# Substitutions in a minibinder against an Acidobacteriota response regulatory domain

The binder covers a largely nonpolar helix face and the loops beside it on a response regulatory domain-containing protein from Acidobacteriota. Charged side chains border this patch. All structures and binding outcomes here come from computational prediction, and none has been measured.

Target sequence: MTVPRHPPASERSARRVVLLVEDEPFVREATCHILKSAGFDVLPAADAQEAMEVYEHNKRRIDLLMTDLALPGRNGRQLAHDLRAASAEIPILLTSGYVEVDWEDDSHEPGTYFLPKPYCRAELVAMMEKILSKALRRRSASNAS

Starting binder, 85 residues: SEEEEEELIEEFAKELEKDFSLQAVFAILKFLLKHAKSEEDVEKAFKTFESLFKKVPDEEDREILMFLLEKMKKEYKKKRKKKKQ

This is the structural model for those sequences.
């Protein structure tokens, strides 16, 4: 009796989980596709309230928050502050049009990263890998289960 | 106007050949579909975008663009059926 083998080890260890906050459904689904193809698991949310709910149900599994600064209602900067208060260790990637960002106000926050729009698939994936490679070792306590 | 639409499509094609922002691509598609005046215009737009997306050389980029296009086609058909009721 033979069991099919899955030889690609393109994703080396535990799958990295991204909480993705994007209000436009088509962009959210396409961004999920990009990230999943790059080897991430994705938990999507349409706004900041849904993001907090997803976080609360999954907080030990989430390795990175990715959010647009321009969300309806509570913006992504407020969401990042709320999540930082709930967990100091999650890296946060903020995306924004460069004209709306005061990078100096937020550039001093540890674990907060910025990706200016417009960006392409390769730039997004490279940024995610960079952030998560730096943060991977901080997950050791959460991986003890 | 038709001249403004052709300039937008040409600029769109240039962006697709090198790098593209997913949000920019979606914004252009949304704009053209919202301002289409007939079903014929919508069908022409979908065919034009499909042709442009199939020429994108990077396979992963092409997959993402075709995925987006198919989702928009399905949503347009759903909205059209609801309005005919």
């Amino acid at each position: 009796m033979t069991v099919p083998r899955h030889p690609p080890a393109s994703e080396r260890s535990a799958r990295r989980v991204v909480l993705l906050v994007e209000d436009e459904p088509f962009v959210r689904e396409a961004t999920c596709h990009i990230l999943k193809s790059a080897g991430f698991d994705v938990l999507p949310a349409a706004d900041a309230q849904e993001a907090m709910e997803v976080y609360e149900h999954n907080k030990r599994r989430i390795d990175l928050l990715m959010t647009d600064l321009a969300l309806p209602g509570r913006n992504g900067r407020q969401l990042a502050h709320d999540l930082r208060a709930a967990s100091a260790e999650i890296p946060i990637l903020l995306t924004s049009g460069y004209v709306e960002v005061d990078w100096e106000d937020d550039s001093h926050e540890p674990g907060t990263y910025f990706l200016p729009k417009p960006y392409c698939r390769a730039e997004l994936v490279a940024m995610m890998e960079k952030i998560l490679s730096k943060a991977l070792r901080r997950r050791s306590a959460s991986n003890a289960s | 106007s038709e001249e403004e639409e052709e300039e937008l499509i040409e600029e769109f094609a240039k962006e697709l050949e090198k790098d593209f922002s997913l949000q920019a691509v979606f914004a252009i598609l949304k704009f053209l579909l919202k301002h289409a005046k007939s079903e014929e215009d919508v069908e022409k737009a979908f065919k034009t975008f499909e042709s442009l997306f199939k020429k994108v050389p990077d396979e992963e980029d092409r997959e993402i663009l075709m995925f987006l296009l198919e989702k928009m086609k399905k949503e347009y058909k759903k909205k059209r059926k609801k309005k005919k009721q």

At the start, the binder's helices 2 and 4 lie against the target helix carrying F26, V27, E29, A30, H33 and I34. The binder loop before helix 2 meets target P118 and C120, while binder D58, E60 and D61 form salt bridges with target R121. Both chains have a phenylalanine at position 26. Each variant is made from, and compared with, the current lead, meaning the best design up to that point.

## E to W at position 75

The predicted effect of E to W at position 75 on binding is favorable. This helix 4 residue rests against target F26 both before and after the substitution. An indole ring probably makes a better neighbor for that phenyl ring than a charged carboxylate does. W75 is carried forward.

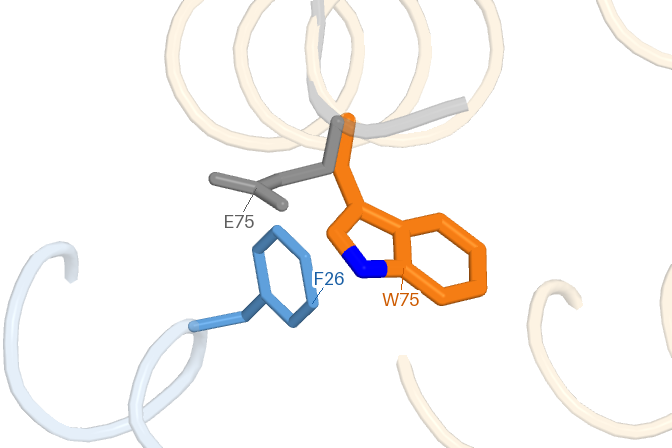
E to W at position 75, with the old side chain in gray, the new one in orange and target F26 in blue. Only one of the repeated predictions is pictured each time, with dashes for its possible hydrogen bonds; only those that persist from model to model count as bonds in the text.

## Q to A at position 23 and I to L's aromatic counterpart F at position 64

With Q to A at position 23 and I to F at position 64 installed, the binder is predicted to be far inferior. In the current lead, Q23 in helix 2 touches target K117 and hydrogen bonds to target Y119, while I64 in helix 4 meets target H33 and I34. The variant cannot be placed reliably. The missing amide or the added bulk could be responsible, and neither substitution is kept.

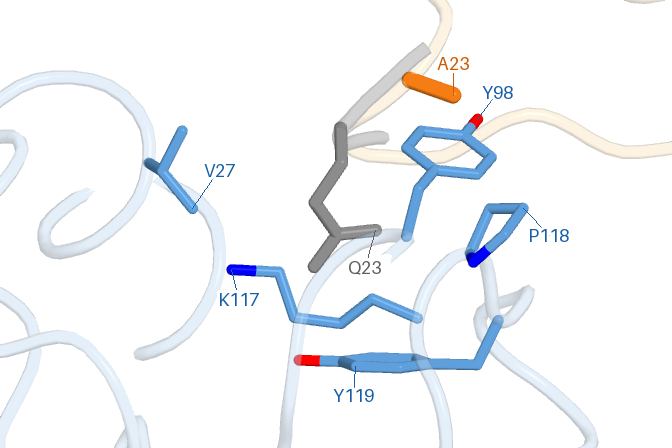
Q to A at position 23, with the variant laid onto the earlier pose, near target V27, Y98, K117, P118 and Y119.

## L to V at position 68

The binder bearing L to V at position 68 is expected to engage the target less tightly than the current lead. L68 reaches from helix 4 to target F26, whereas valine only grazes target A30. Binder Q23 also loses its hydrogen bond to target Y119. Valine appears too short to reach the ring, so L68 stays.

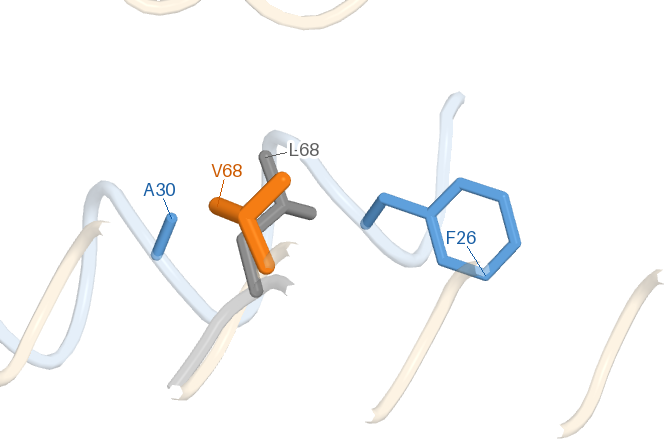
L to V at position 68, beside target F26 and A30.

## F to R at position 26

For F to R at position 26, the computed call is unfavorable. Binder F26, in helix 2, lies against target E24, F26 and V27, and with arginine there the binder's placement is uncertain. A charged group is plausibly a poor replacement for a ring beside two nonpolar side chains. The phenylalanine is retained.

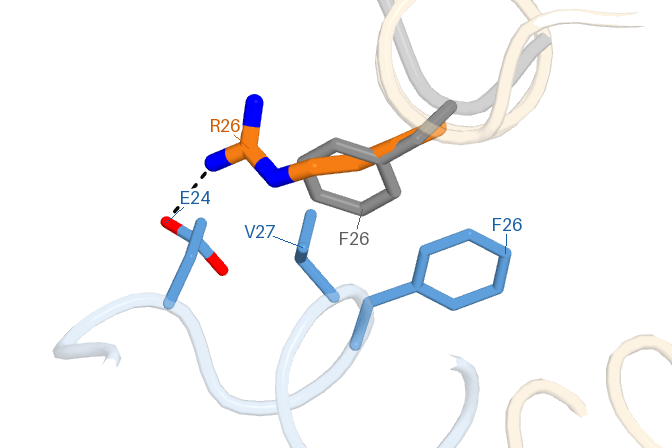
F to R at binder position 26, beside target E24, F26 and V27.

## F to R at position 20

With F to R at position 20, the design is predicted to be a much poorer binder. F20 is a loop residue that only brushes target Y119, C120 and R121, and the variant has no dependable bound structure. Such light contacts do not explain so large a loss, though the ring may help support the binder's own loop. F20 stays.

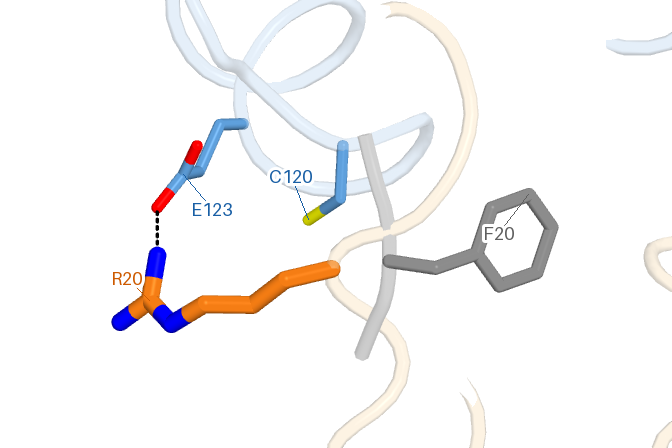
F to R at position 20, near target C120 and E123.

## S to A at position 21

The binder carrying S to A at position 21 is modelled as binding less tightly than the current lead. S21 sits against target P118 in the loop before helix 2, and the alanine variant gives no trustworthy pose. Only a hydroxyl is removed, which suggests that this polar group is useful here. Alanine is not adopted.

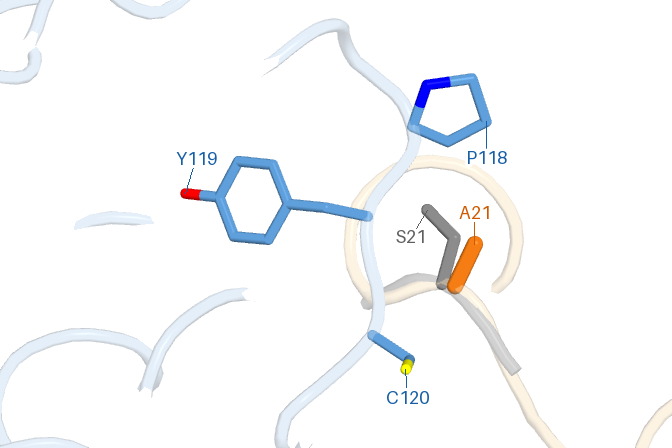
S to A at position 21, near target P118, Y119 and C120.

## S to P at position 21

The prediction for S to P at position 21 is unfavorable. Proline keeps the contact with target P118. Binder L22 gains a backbone-to-backbone hydrogen bond with target Y119, and binder Q23 now touches target P118 and bonds to the Y119 backbone. These gains leave the poorer result unexplained, and serine remains.

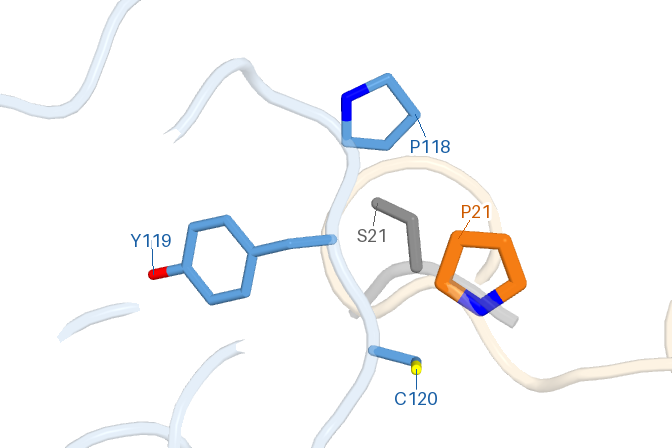
S to P at position 21, alongside target P118, Y119 and C120.

## S to D at position 21 and L to M at position 22

With S to D at position 21 and L to M at position 22 installed, the binder is expected to prove far inferior. In the current lead, S21 meets target P118, and L22 in helix 2 meets target A30. No reliable pose emerges for the variant, and the effect of the new charge cannot be separated from that of the longer side chain. Both substitutions are dropped.

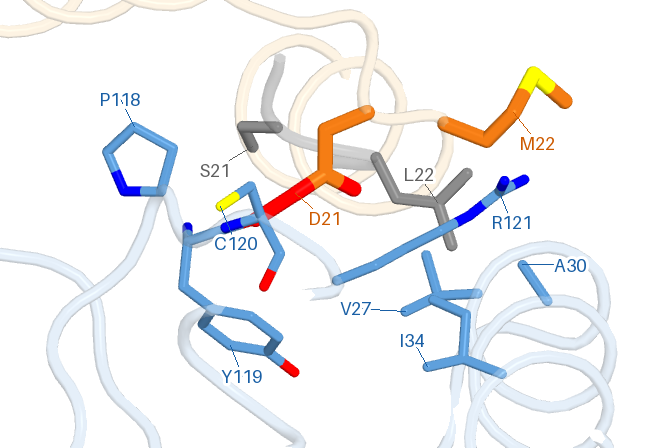
S to D at position 21 and L to M at position 22, with target V27, A30, I34 and P118 through R121.

## S to E at position 21

The binder bearing S to E at position 21 is predicted to engage the target about as tightly as the current lead. Glutamate touches target Y119 as well as P118, and binder L22 and Q23 gain the same contacts as in the proline variant. A flexible polar side chain seems tolerated, but extra contacts need not bring an advantage. The current lead keeps S21.

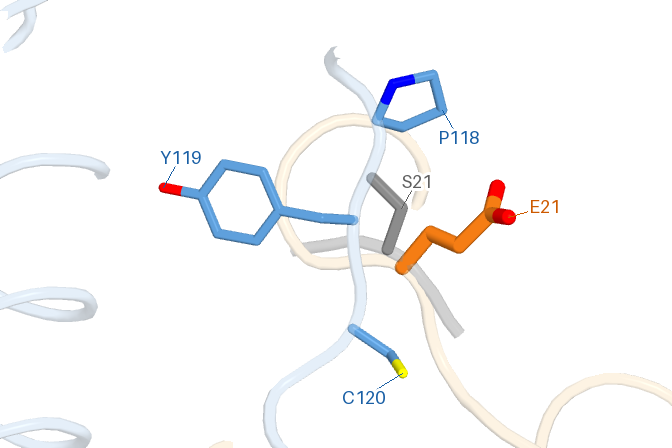
S to E at position 21, next to target P118, Y119 and C120.

## K to L at position 71

For K to L at position 71, the computed call is strongly favorable. K71 in helix 4 lies against target F26 and forms a salt bridge with target E29. Leucine gives up the salt bridge, still touches both residues and adds target A30. Nonpolar packing at this spot is apparently worth more than the charge pair.

Helix 2 adjusts too, which may contribute. Binder L22 leaves target A30 for I34 and Y119, gaining a backbone hydrogen bond with the latter. Binder Q23 loses a hydrogen bond to target Y119, and binder F26 leaves target E24. L71 joins W75 in the current lead.

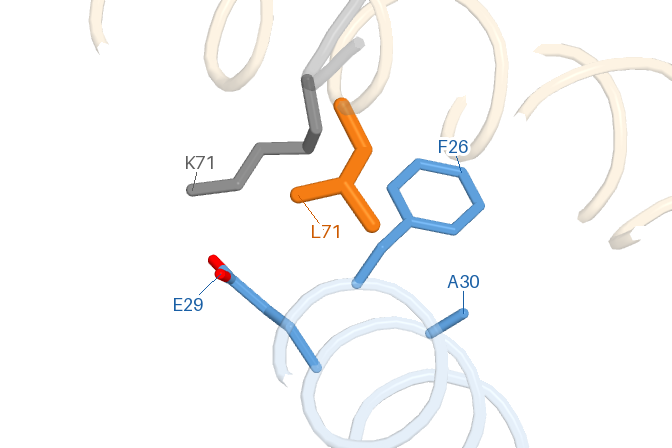
K to L at position 71, beside target F26, E29 and A30.

## L to M at position 22

With L to M at position 22 alone, the design is predicted to be a far weaker binder. L22 contacts target I34, Y119, C120 and R121 and shares a backbone hydrogen bond with Y119. Methionine touches only target A30 and I34. Binder K30 also loses its salt bridge to target E24 and its contact with target F26. The longer, more flexible side chain may fit poorly between the target's helix and loop, and it is not kept.

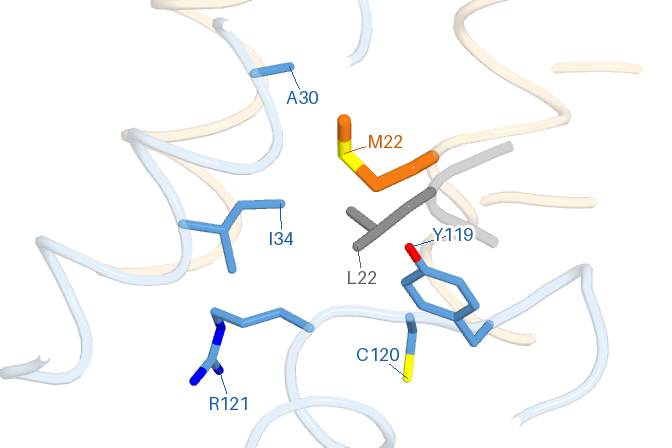
L to M at position 22, among target A30, I34, Y119, C120 and R121.

## F to M at position 67

The binder with F to M at position 67 is expected to hold the target much less tightly than the current lead. F67 in helix 4 rests on target H33, while methionine also reaches target E29 and A30. Across the interface, however, binder L22 loses target Y119 and C120, along with its backbone hydrogen bond. The ring may help set how the whole binder sits, and F67 is retained.

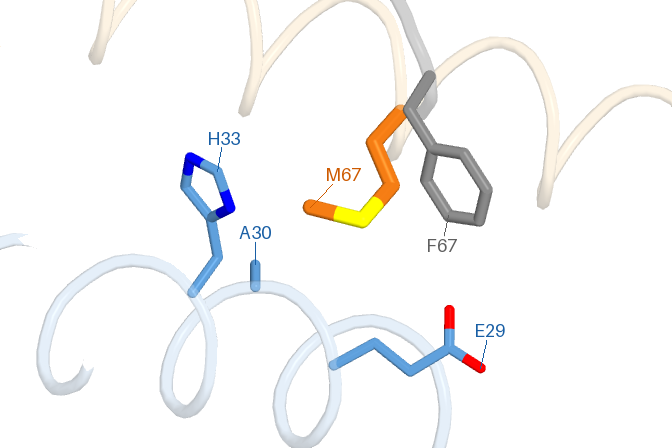
F to M at position 67, with the old binder laid onto the new pose, near target E29, A30 and H33.

## S to F at position 21

The predicted effect of S to F at position 21 is strongly unfavorable. In the current lead, S21 makes only glancing contact with target P118 and Y119, and the variant cannot be positioned with confidence. This loop may have trouble accommodating a large nonpolar ring. S21 stays.

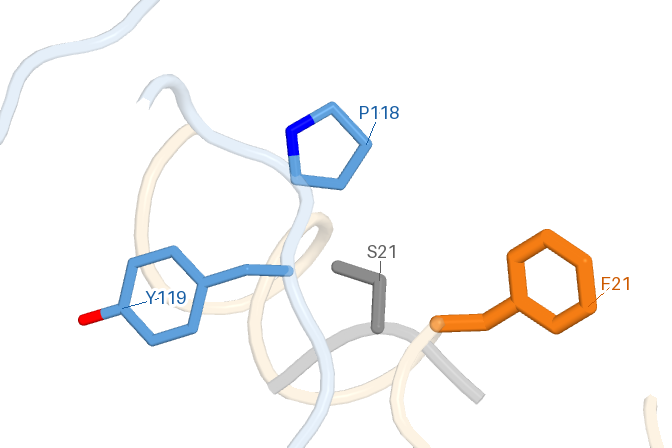
S to F at position 21, near target P118 and Y119.

## F to L at position 20

With F to L at position 20 installed, the binder is modelled as inferior. Both side chains only skim target Y119 and C120, so the contacts do not account for the difference. Together with the arginine result, this hints at a structural role for the ring that leucine cannot fully take over. F20 is kept.

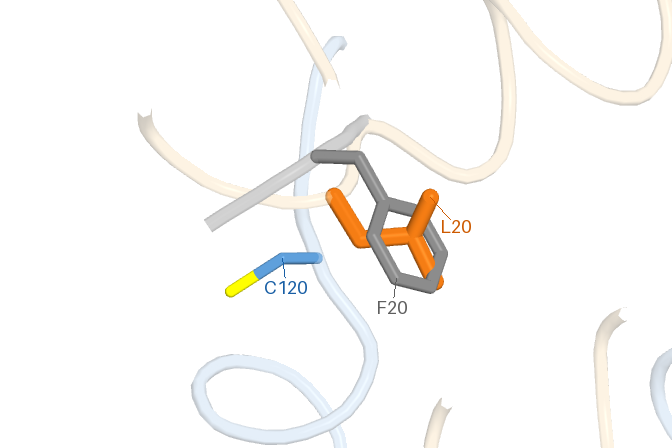
F to L at position 20, near target C120.

## L to V at position 22 and I to L at position 64

The binder bearing L to V at position 22 and I to L at position 64 is predicted to engage the target more tightly than the current lead. Position 22 gives up target I34, Y119, C120 and R121, including the backbone hydrogen bond, and settles against target F26, V27 and A30. L64 touches target I34 and R121, as isoleucine does.

Binder Q23 moves from the target loop to V27, and binder F26 gains target E24 and F26. The smaller valine may let helix 2 sit better on the target helix, although neither substitution is tested alone. Both are carried forward.

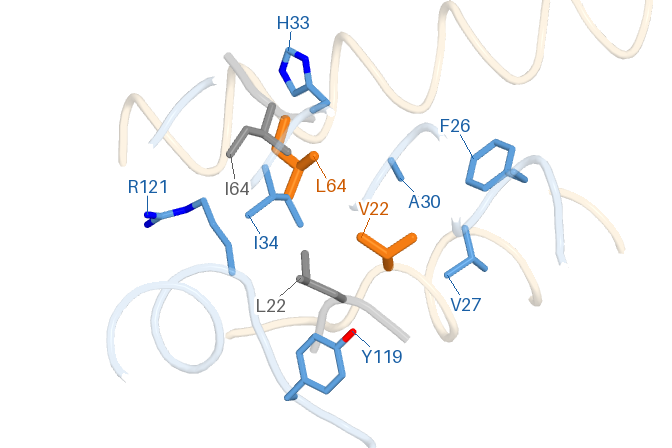
L to V at position 22 and I to L at position 64, with target F26, V27, A30, H33, I34, Y119 and R121.

## Q to N at position 23

For Q to N at position 23, the computed call is unfavorable. Q23 lies against target V27, whereas asparagine, one methylene shorter, hardly reaches target V27 or K117. Binder V25 and L29 gain target F26, and binder K74 pairs with target E29, but binder L68 loses target F26 and binder D19 loses target C120. Glutamine's reach seems to matter, and Q23 remains.

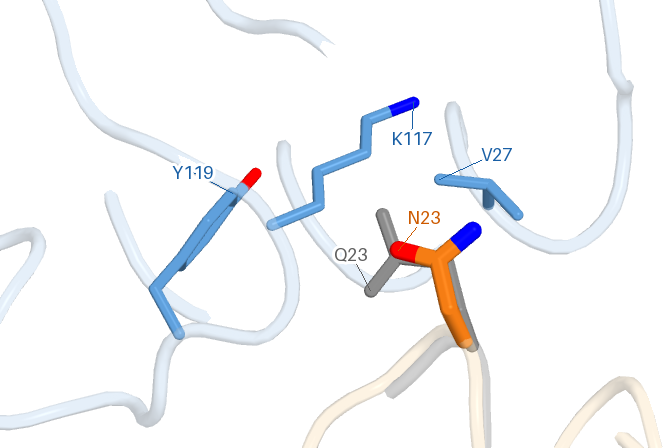
Q to N at position 23, near target V27, K117 and Y119.

## F to R at position 26, with V22, L64 and L71 present

With F to R at position 26 in this background, the design is predicted to be an inferior binder. Arginine keeps the ring's contacts with target E24 and F26 and adds a salt bridge to E24. Meanwhile, binder Q23 shifts from target V27 to K117 and P118, and target R121 loses its salt bridge with binder D58 and its packing with binder E60. The new charge pair apparently cannot make up for the missing ring and these shifts, so the phenylalanine stays.

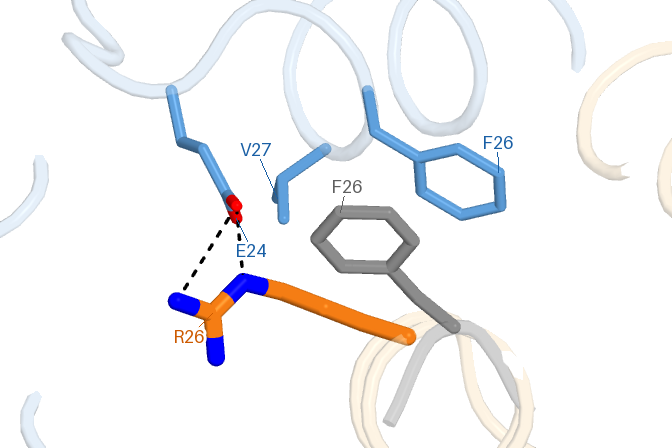
F to R at binder position 26, shown with target E24, F26 and V27.

## The final design

The best design combines L to V at position 22, I to L at position 64, K to L at position 71 and E to W at position 75. It is predicted to bind far better than the starting binder, and its interface is modelled with confidence.

Final sequence: SEEEEEELIEEFAKELEKDFSVQAVFAILKFLLKHAKSEEDVEKAFKTFESLFKKVPDEEDRELLMFLLELMKKWYKKKRKKKKQ

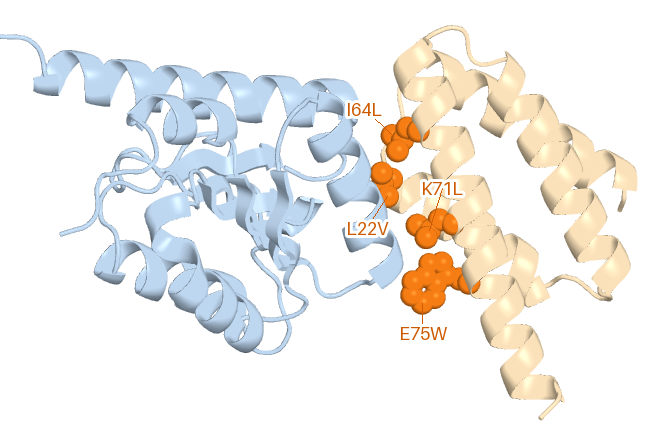
The whole final complex, with the target in pale blue, the binder in pale orange and the side chains that differ from the start as orange spheres.

## What this target wants from a binder

The predictions favor a nonpolar surround for target F26 and A30, supplied by binder V22, F26, L68, L71 and M72. Leucine in place of lysine at position 71 gives the largest gain. Tryptophan is preferred over glutamate at position 75, where it ends up against target P25. Farther along, the favored design has F67 against target H33 and L64 against target I34 and R121, with L64 and V22 supported only as a pair.

At the edges, the favored design keeps polar residues: D58, E60 and D61 around target R121, D19 against target C120, and Q23 reaching target V27. The binder loop does best with phenylalanine at position 20 and serine or glutamate at position 21.

The predictions disfavor shorter side chains at binder positions 23 and 68, methionine at 22 or 67, arginine or leucine at 20, and alanine, proline or phenylalanine at 21. They also disfavor arginine at position 26, even when it forms a salt bridge.